Designing a nanobody against a PRC-barrel protein

The target was a PRC-barrel domain-containing protein from Sphaerobacter.

Target sequence: MSEHRADIHRGVPVVDSDGRGVGIVAGVREDDFLVHRLEACGIYIPKDAVARVESDRVVLSRGVTDIELERWPREMHWPISAGAGGADDFPS

Starting nanobody, numbered sequentially along the chain: QVQLQESGGGLVQAGGSLRLSCAASGRTFSIRFMGWFRQAPGTEREFVAAIIWRGGITYYADSVKGRFTISIDKAKNTVYLQMNSLKPEDTAVYYCAAFARDSGGTLYLYWGQGTQVTVSS

The two are predicted to dock like this:
Amino acid sequence: MSEHRADIHRGVPVVDSDGRGVGIVAGVREDDFLVHRLEACGIYIPKDAVARVESDRVVLSRGVTDIELERWPREMHWPISAGAGGADDFPS
Amino acid sequence: QVQLQESGGGLVQAGGSLRLSCAASGRTFSIRFMGWFRQAPGTEREFVAAIIWRGGITYYADSVKGRFTISIDKAKNTVYLQMNSLKPEDTAVYYCAAFARDSGGTLYLYWGQGTQVTVSS
Repeated sequence: MSEHRADIHRGVPVVDSDGRGVGIVAGVREDDFLVHRLEACGIYIPKDAVARVESDRVVLSRGVTDIELERWPREMHWPISAGAGGADDFPS
Repeated sequence: QVQLQESGGGLVQAGGSLRLSCAASGRTFSIRFMGWFRQAPGTEREFVAAIIWRGGITYYADSVKGRFTISIDKAKNTVYLQMNSLKPEDTAVYYCAAFARDSGGTLYLYWGQGTQVTVSS
């Protein structure tokens, strides 16, 4: 039996292992959750990467630099992307 | 450092409305996200509503969807929570939260001190 974790909720902030901001929970699936990163494309983070869930934040077990190197799936049509002009972005 | 100051709390009758405000201040910072949490006595702090600064994408807890509206004034670095059709179960201390990038470029989570909302029946 794996350890139980408190529920991850939409809108809850996500921070890395050093307390640095990662993004906001946008959706939750069975084995991962979608995080809308505030300055990069959305990313599906596996629940195994969570160190703990607090009532007001999700704390990841790794640093933001390590998270950026992971090949976890990206959200295809997230309107805020890394360094791109926001208003001109279309899904394609 | 970023400081968050909530205002607009108070006592209101059930069915009434209140508007909360939270203003961010400090040296050299940029807001990326603001949101509201609340905590009633004997409970854990719970998510209420949030908005991503760029693009204006909003999130709501199911318990407040349709009754509460989050909005921002970017020029004032201020988030608002319009609370309509208030119920006694909305009674709580409401806390403002923000992700802000400091002068060093690092994104940090900040919290306000809270403002009391009391809804009488």

All structures and binding outcomes described here were predicted by computation, and none was measured in an assay.

Introduced into the starting binder, F33→L in CDR1 and A50→Y in CDR2 gave an improved predicted affinity. A50 had only grazed target G11, whereas the tyrosine reached target I24 and F90. The smaller L33 kept target L38 but let go of I24. The aromatic ring may have covered hydrophobic surface beyond the reach of alanine, although the pose also shifted and neither replacement was tested alone. This variant became the baseline.

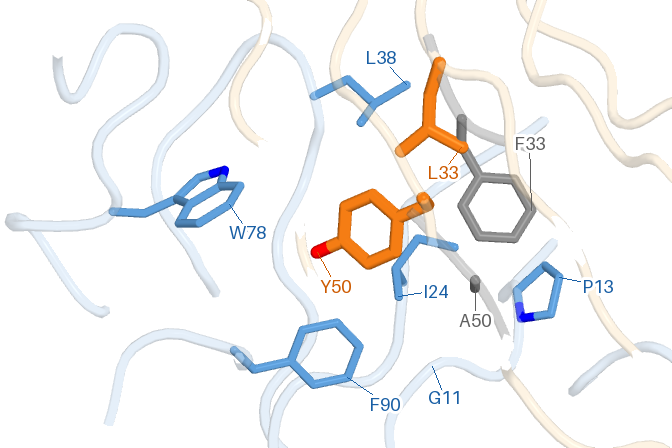
F33→L and A50→Y near target I24, L38 and F90, with old side chains in gray, new ones in orange and target residues in blue. Here and below, any dashes link polar atoms that lie close in one sampled model; the description keeps to bonds found in a majority of the models.

As for Y50→A with T106→I in CDR3, the binder was predicted to bind about as well as the baseline, which was kept. A50 lost target F90 and scarcely reached I24, while I106 lay against target R20 as threonine had. In the shifted pose, binder L33 picked up I24, which may have offset the missing ring.

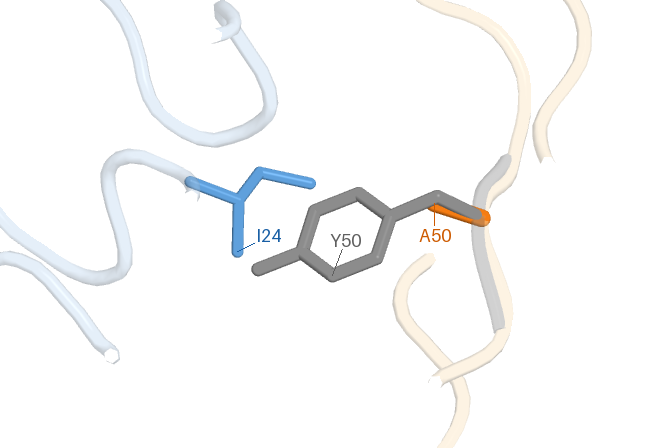
Y50→A beside target I24, with the old binder laid onto the new pose.

The predicted verdict on L33→F with F99→W in CDR3 was much worse binding. No reliable pose emerged. In the baseline, F99 rested on target P13, G21, G23, I24 and L38, and L33 also met L38. Glycines leave a flat surface that suits a ring, but enlarging both side chains may have crowded the site.

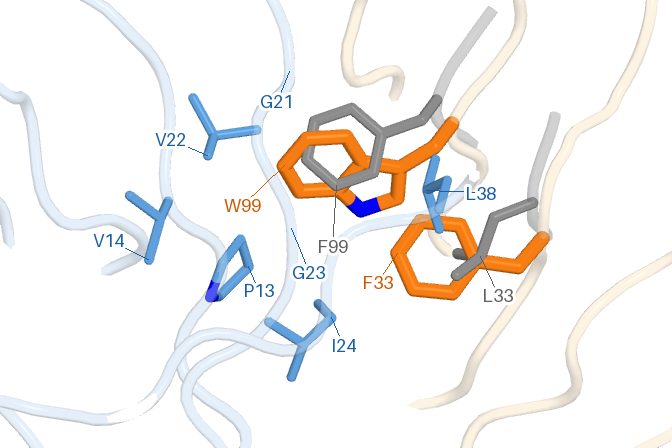
F99→W and L33→F with target P13, G21, G23, I24 and L38.

Introduced together into CDR3, F99→Y and Y108→D severely compromised the predicted affinity. Y99 kept the contacts of phenylalanine and added hydrogen bonds to the backbone of target V14 and G23. Y108 had leaned on target G19 and R20, but the short aspartate hardly reached them, and the pose shifted. The new hydrogen bonds were not enough to sustain the pair.

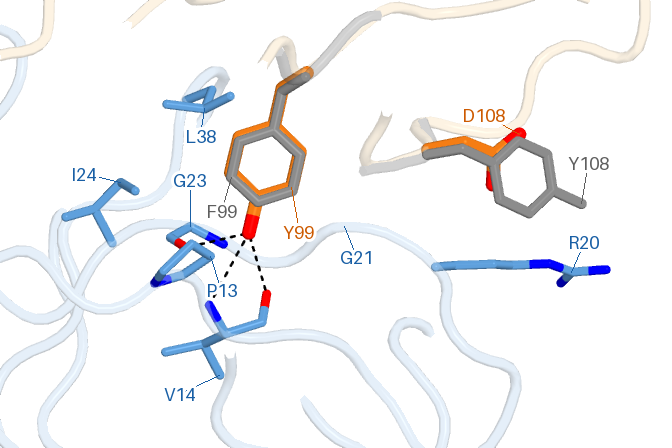
F99→Y and Y108→D with target V14, R20, G21 and G23.

With L33→R and the CDR3 replacement L107→Y, the binder was expected to bind far worse. The complex could not be modelled with confidence. Both leucines had touched target L38, and L107 had also made a backbone hydrogen bond with target G21. A charge or a hydroxyl may have been unwelcome beside this hydrophobic residue, but the two effects could not be separated.

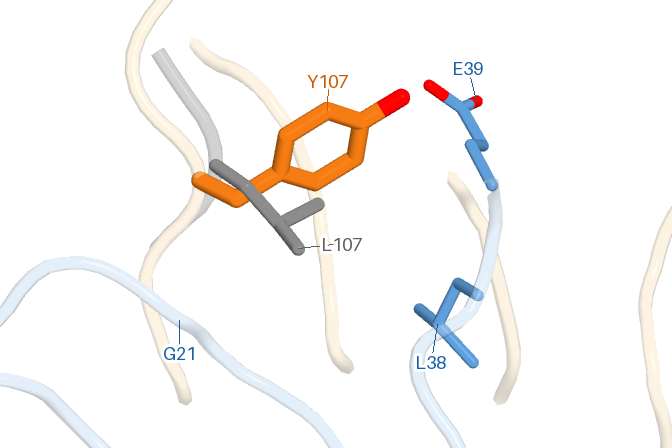
L107→Y near target G21, L38 and E39, with the variant laid onto the baseline pose.

For I57→V and Y59→G, both in CDR2, the computed verdict was worse binding. I57 had touched target S81, and valine only brushed A82. Glycine gave up the contacts of Y59 with target F90 and P91. Reduced contact with the target's C-terminal stretch, or the extra flexibility of glycine, could account for the decline.

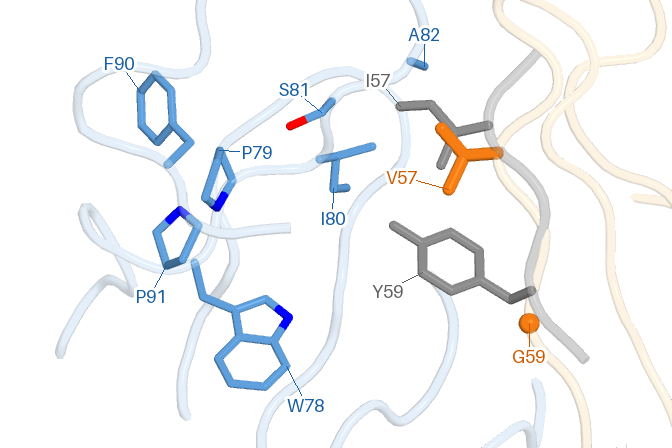
I57→V and Y59→G near target S81, A82, F90 and P91.

Placed in CDR2, Y50→G and T58→S gave a greatly reduced predicted affinity. Glycine lost target I24 and F90, while position 58 made no lasting contact as either residue. Since alanine had been tolerated at position 50 in another pairing, loss of the ring seemed an incomplete explanation. Glycine may also have loosened the binder's backbone.

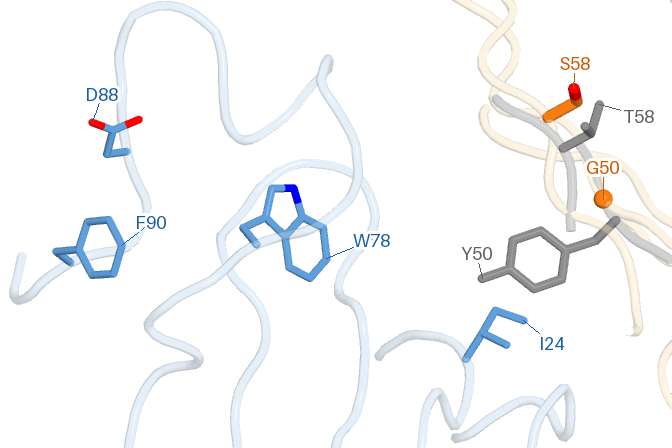
Y50→G and T58→S with target I24, W78 and F90.

When F99→Y was paired with Y108→N, the binder ended up binding much worse in the prediction. Y99 again hydrogen-bonded to the backbone of target V14 and G23. Asparagine left target G19 and R20 and only skimmed G21. A neutral residue at 108 thus fared as poorly as aspartate, so negative charge was unlikely to be the whole problem, although both variants shared Y99.

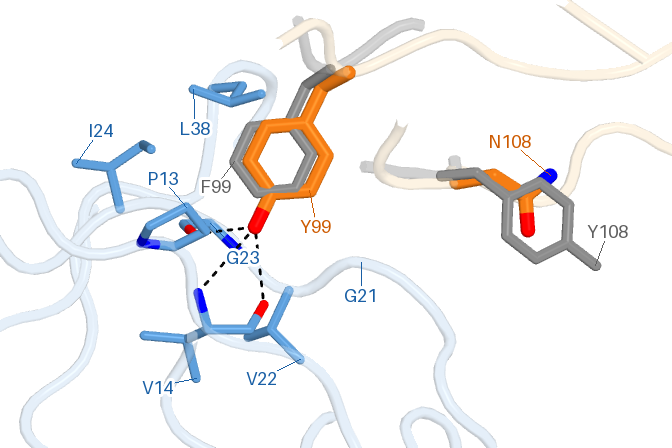
F99→Y and Y108→N with target V14, G21 and G23.

The verdict on Y50→P with Y59→I was a fall in predicted binding. Proline held no contact with the target, and isoleucine only grazed target R10 as the pose moved. The tyrosines' contacts with target I24, F90 and P91 were gone, and proline may additionally have strained the backbone at the start of CDR2.

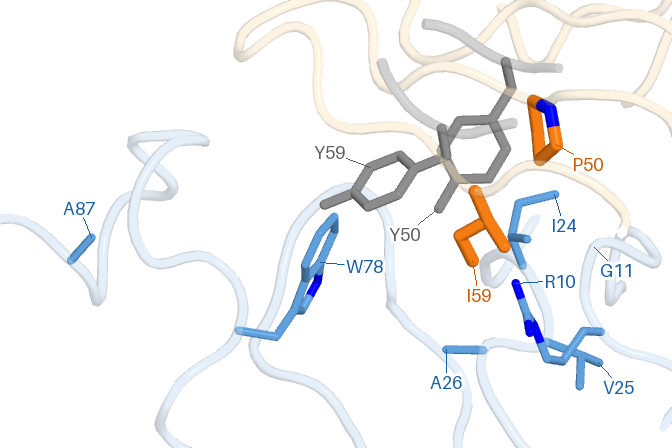
Y59→I and Y50→P near target R10, G11 and I24.

Introduced into the baseline, F99→H and L107→Y sharply lowered the predicted affinity. There was no dependable pose from which to read new contacts. F99 and L107 had both lain against target G21 and L38, and the more polar replacements plausibly suited that surface less well.

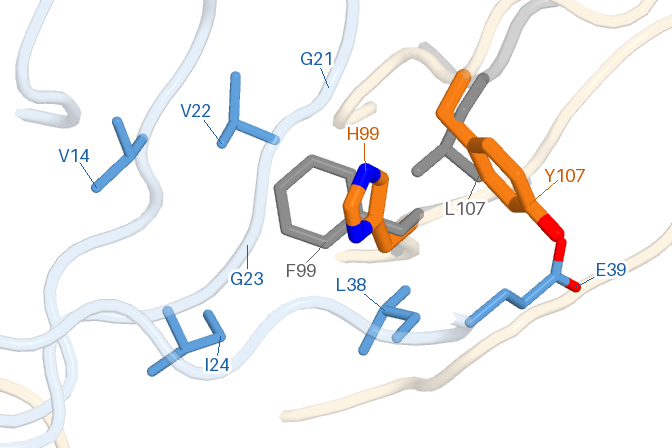
F99→H and L107→Y near target G21, I24 and L38, with the variant laid onto the baseline pose.

As for F99→H with R101→Y, also in CDR3, the binder was predicted to bind far worse. Again the pose was uncertain. Tyrosine could not reproduce the salt bridge from R101 to target E39, and histidine offered a smaller, more polar ring than F99. Histidine was common to this variant and the previous one, which cast suspicion on it without isolating its effect.

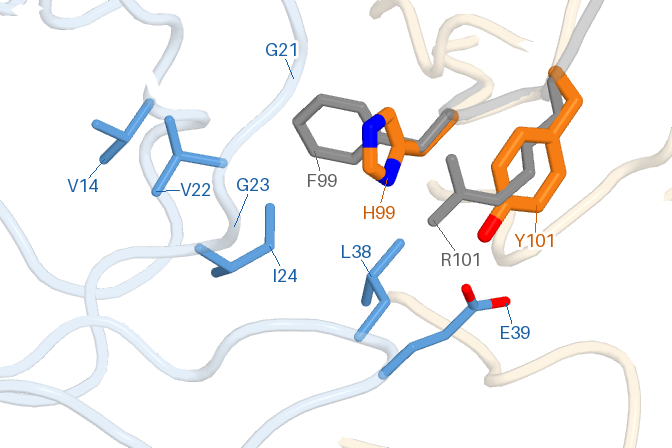
F99→H and R101→Y near target I24, L38 and E39, with the variant laid onto the baseline pose.

For Y50→L with I57→L, the modelled verdict was weaker binding. L50 kept target I24 and reached G11 but lost F90, while L57 fell away from target S81. Binder F37 also lost target G11. Keeping a hydrophobic contact with I24 was evidently not sufficient, and these small exchanges did not single out a cause.

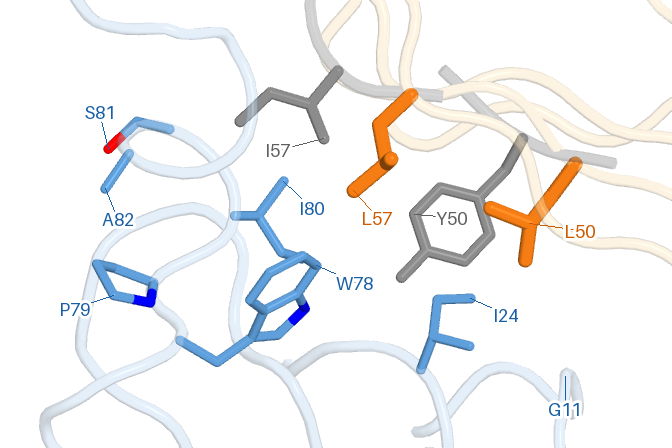
Y50→L and I57→L with target G11, I24 and S81.

Together, T58→R and F99→W gave a severely compromised predicted affinity. Position 58 still had no stable contact. Tryptophan covered the same target residues as F99 and added V22, but binder L107 lost target L38 and binder Y108 lost target G19. The larger ring may have displaced its CDR3 neighbors, which would fit the poor result of the earlier tryptophan variant.

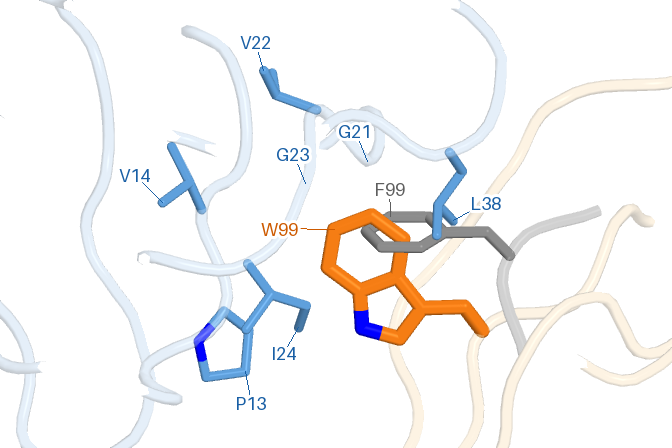
F99→W among target P13, G21, V22, G23, I24 and L38.

With I57→T and F99→Y, the binder was expected to bind about as well as before, and the baseline stayed unchanged. Threonine traded target S81 for a glancing approach to G83 and A84. Y99 made its usual hydrogen bonds to the backbone of target V14 and G23. Tyrosine could therefore be accommodated at 99, which pointed to the loss of Y108 as the likelier cause of the two earlier declines with Y99.

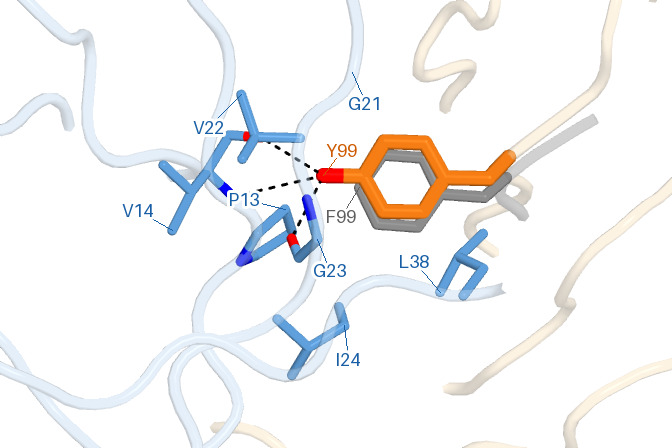
F99→Y beside target P13, V14, G23 and I24.

The computed verdict on L107→A with Y108→S was far weaker binding. A107 preserved the backbone hydrogen bond with target G21 but lost the side-chain packing against G21 and L38. Serine no longer reached target G19 or R20. The backbone pairing apparently needed the support of large side chains in this part of CDR3.

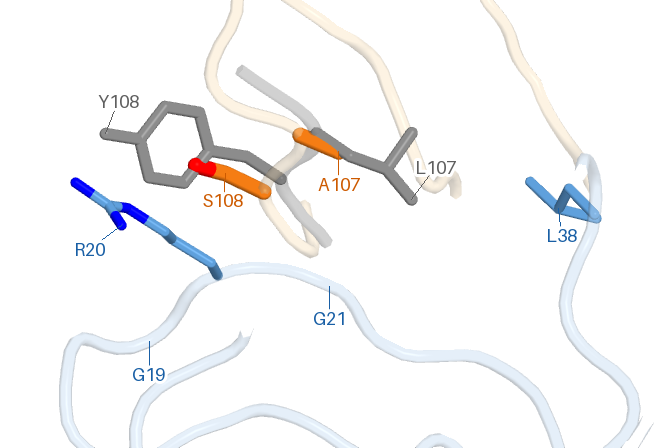
L107→A and Y108→S with target G19, R20, G21 and L38.

Introduced into the binder, L33→A and Y59→R left the predicted affinity roughly conserved, and neither was carried forward. Alanine still touched target L38. Arginine exchanged target F90 and P91 for a salt bridge and a hydrogen bond to the backbone at target D88, but it also came near the positive charge of target R10. These gains and costs may have cancelled.

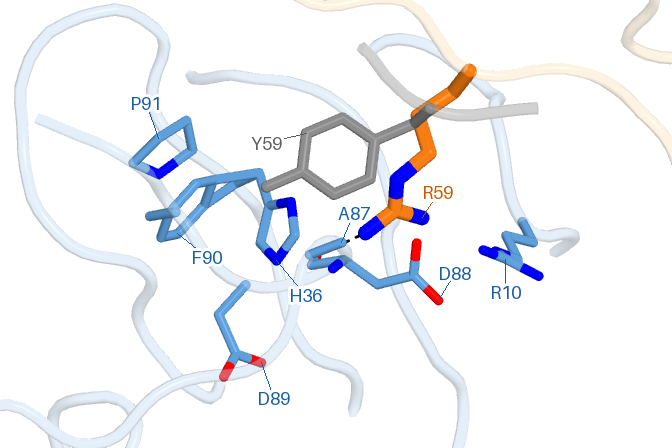
Y59→R near target R10, D88, F90 and P91.

As for Y59→K with L107→F, the binder ended up with better predicted binding. F107 kept the backbone hydrogen bond with target G21 and lay across L38 and E39, whereas K59 made no persistent contact. The pose shifted: binder R32 gave up its salt bridge with target E39 to rest against L38 and hydrogen-bond to its backbone, and binder L33 left L38. A broad nonpolar ring on this target loop was a plausible source of the gain, though a contribution from lysine could not be excluded. This variant became the baseline.

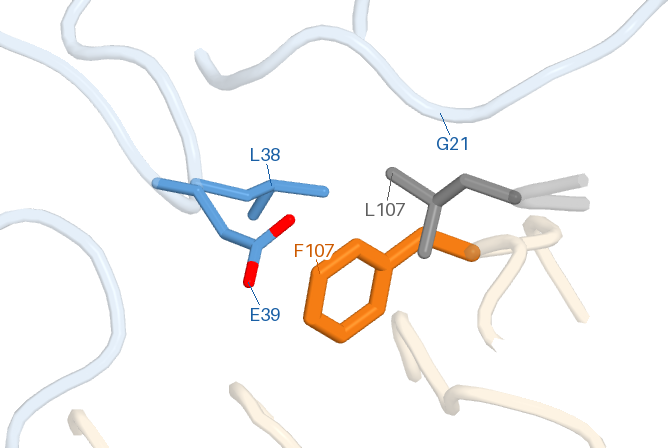
L107→F with target G21, L38 and E39.

For L33→F with K59→Y, the predicted verdict was worse binding than the new baseline. Phenylalanine touched target I24 just as leucine did, and tyrosine only brushed target H36 and I80. The contacts did not explain the decline, but it showed that F107 did not deliver the full gain with these two starting residues restored.

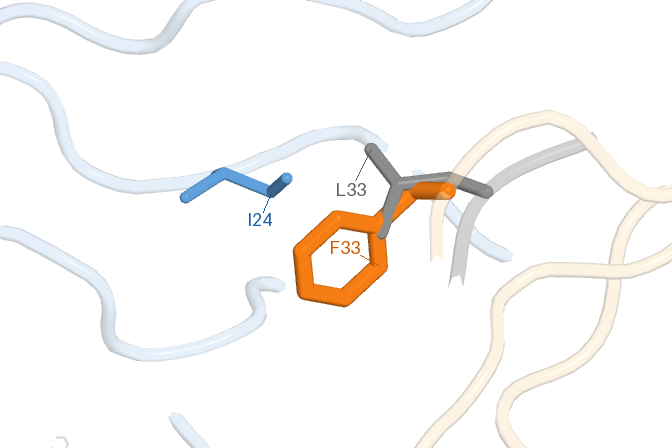
L33→F beside target I24.

Introduced together, Y50→A and F107→L greatly compromised the predicted affinity. No trustworthy pose remained. The pair removed the ring on target I24 and the ring on target L38 and E39. A50 and L107 had been tolerated together in an earlier variant with Y59 and I106, so their effect apparently depended on the surrounding residues.

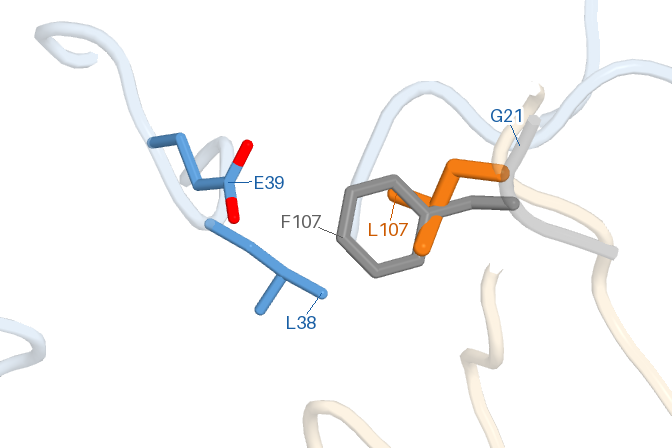
F107→L with target G21, L38 and E39.

The best design overall carried F33→L, A50→Y, Y59→K and L107→F. It had a confidently modelled interface and was predicted to bind far better than the starting nanobody.

Final sequence: QVQLQESGGGLVQAGGSLRLSCAASGRTFSIRLMGWFRQAPGTEREFVAYIIWRGGITKYADSVKGRFTISIDKAKNTVYLQMNSLKPEDTAVYYCAAFARDSGGTFYLYWGQGTQVTVSS

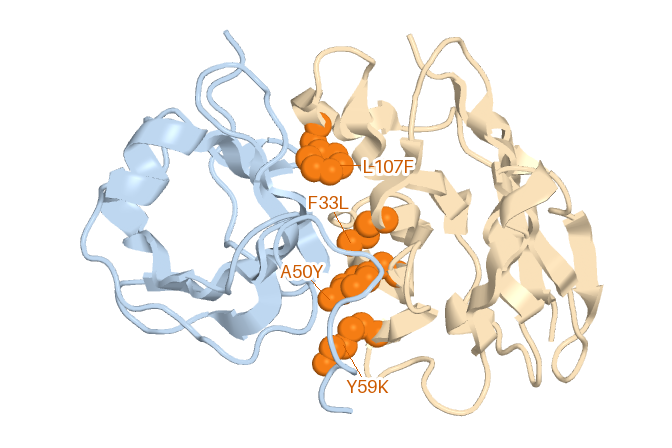
The final complex, with the target in pale blue, the binder in pale orange and the side chains that differ from the start as orange spheres.

The predictions favored a binder that covered the target's strand surface at P13, G23 and I24, and the adjoining loop residues G21 and L38, with hydrophobic side chains. Binder position 99 was central and suited phenylalanine, with tyrosine tolerated. Position 107 did best as phenylalanine, in company with K59, pairing its backbone with target G21 and laying its ring over L38 and E39. Tyrosine was favored at 108, beside target G19. At target I24, the preferred combination was binder L33 and Y50, although each could be alanine in some settings.

Around this core, the best model retained the salt bridge from binder R101 to target E39 and placed binder L109 against target P13, V15 and R57. Binder framework residues F37, F47 and W111 covered target G11, P13 and D56 between them. L109 and the framework were never varied, so their importance rested on the modelled contacts alone. Position 59 fared well with lysine and tolerated arginine, without needing a fixed partner on the target.

The predictions disfavored variants with tryptophan or histidine at 99, tyrosine or alanine at 107, small polar residues at 108, and glycine, proline or leucine at 50, though each was seen only alongside a second replacement. On this target, they favored well-fitted nonpolar coverage over added bulk or extra hydrogen bonds.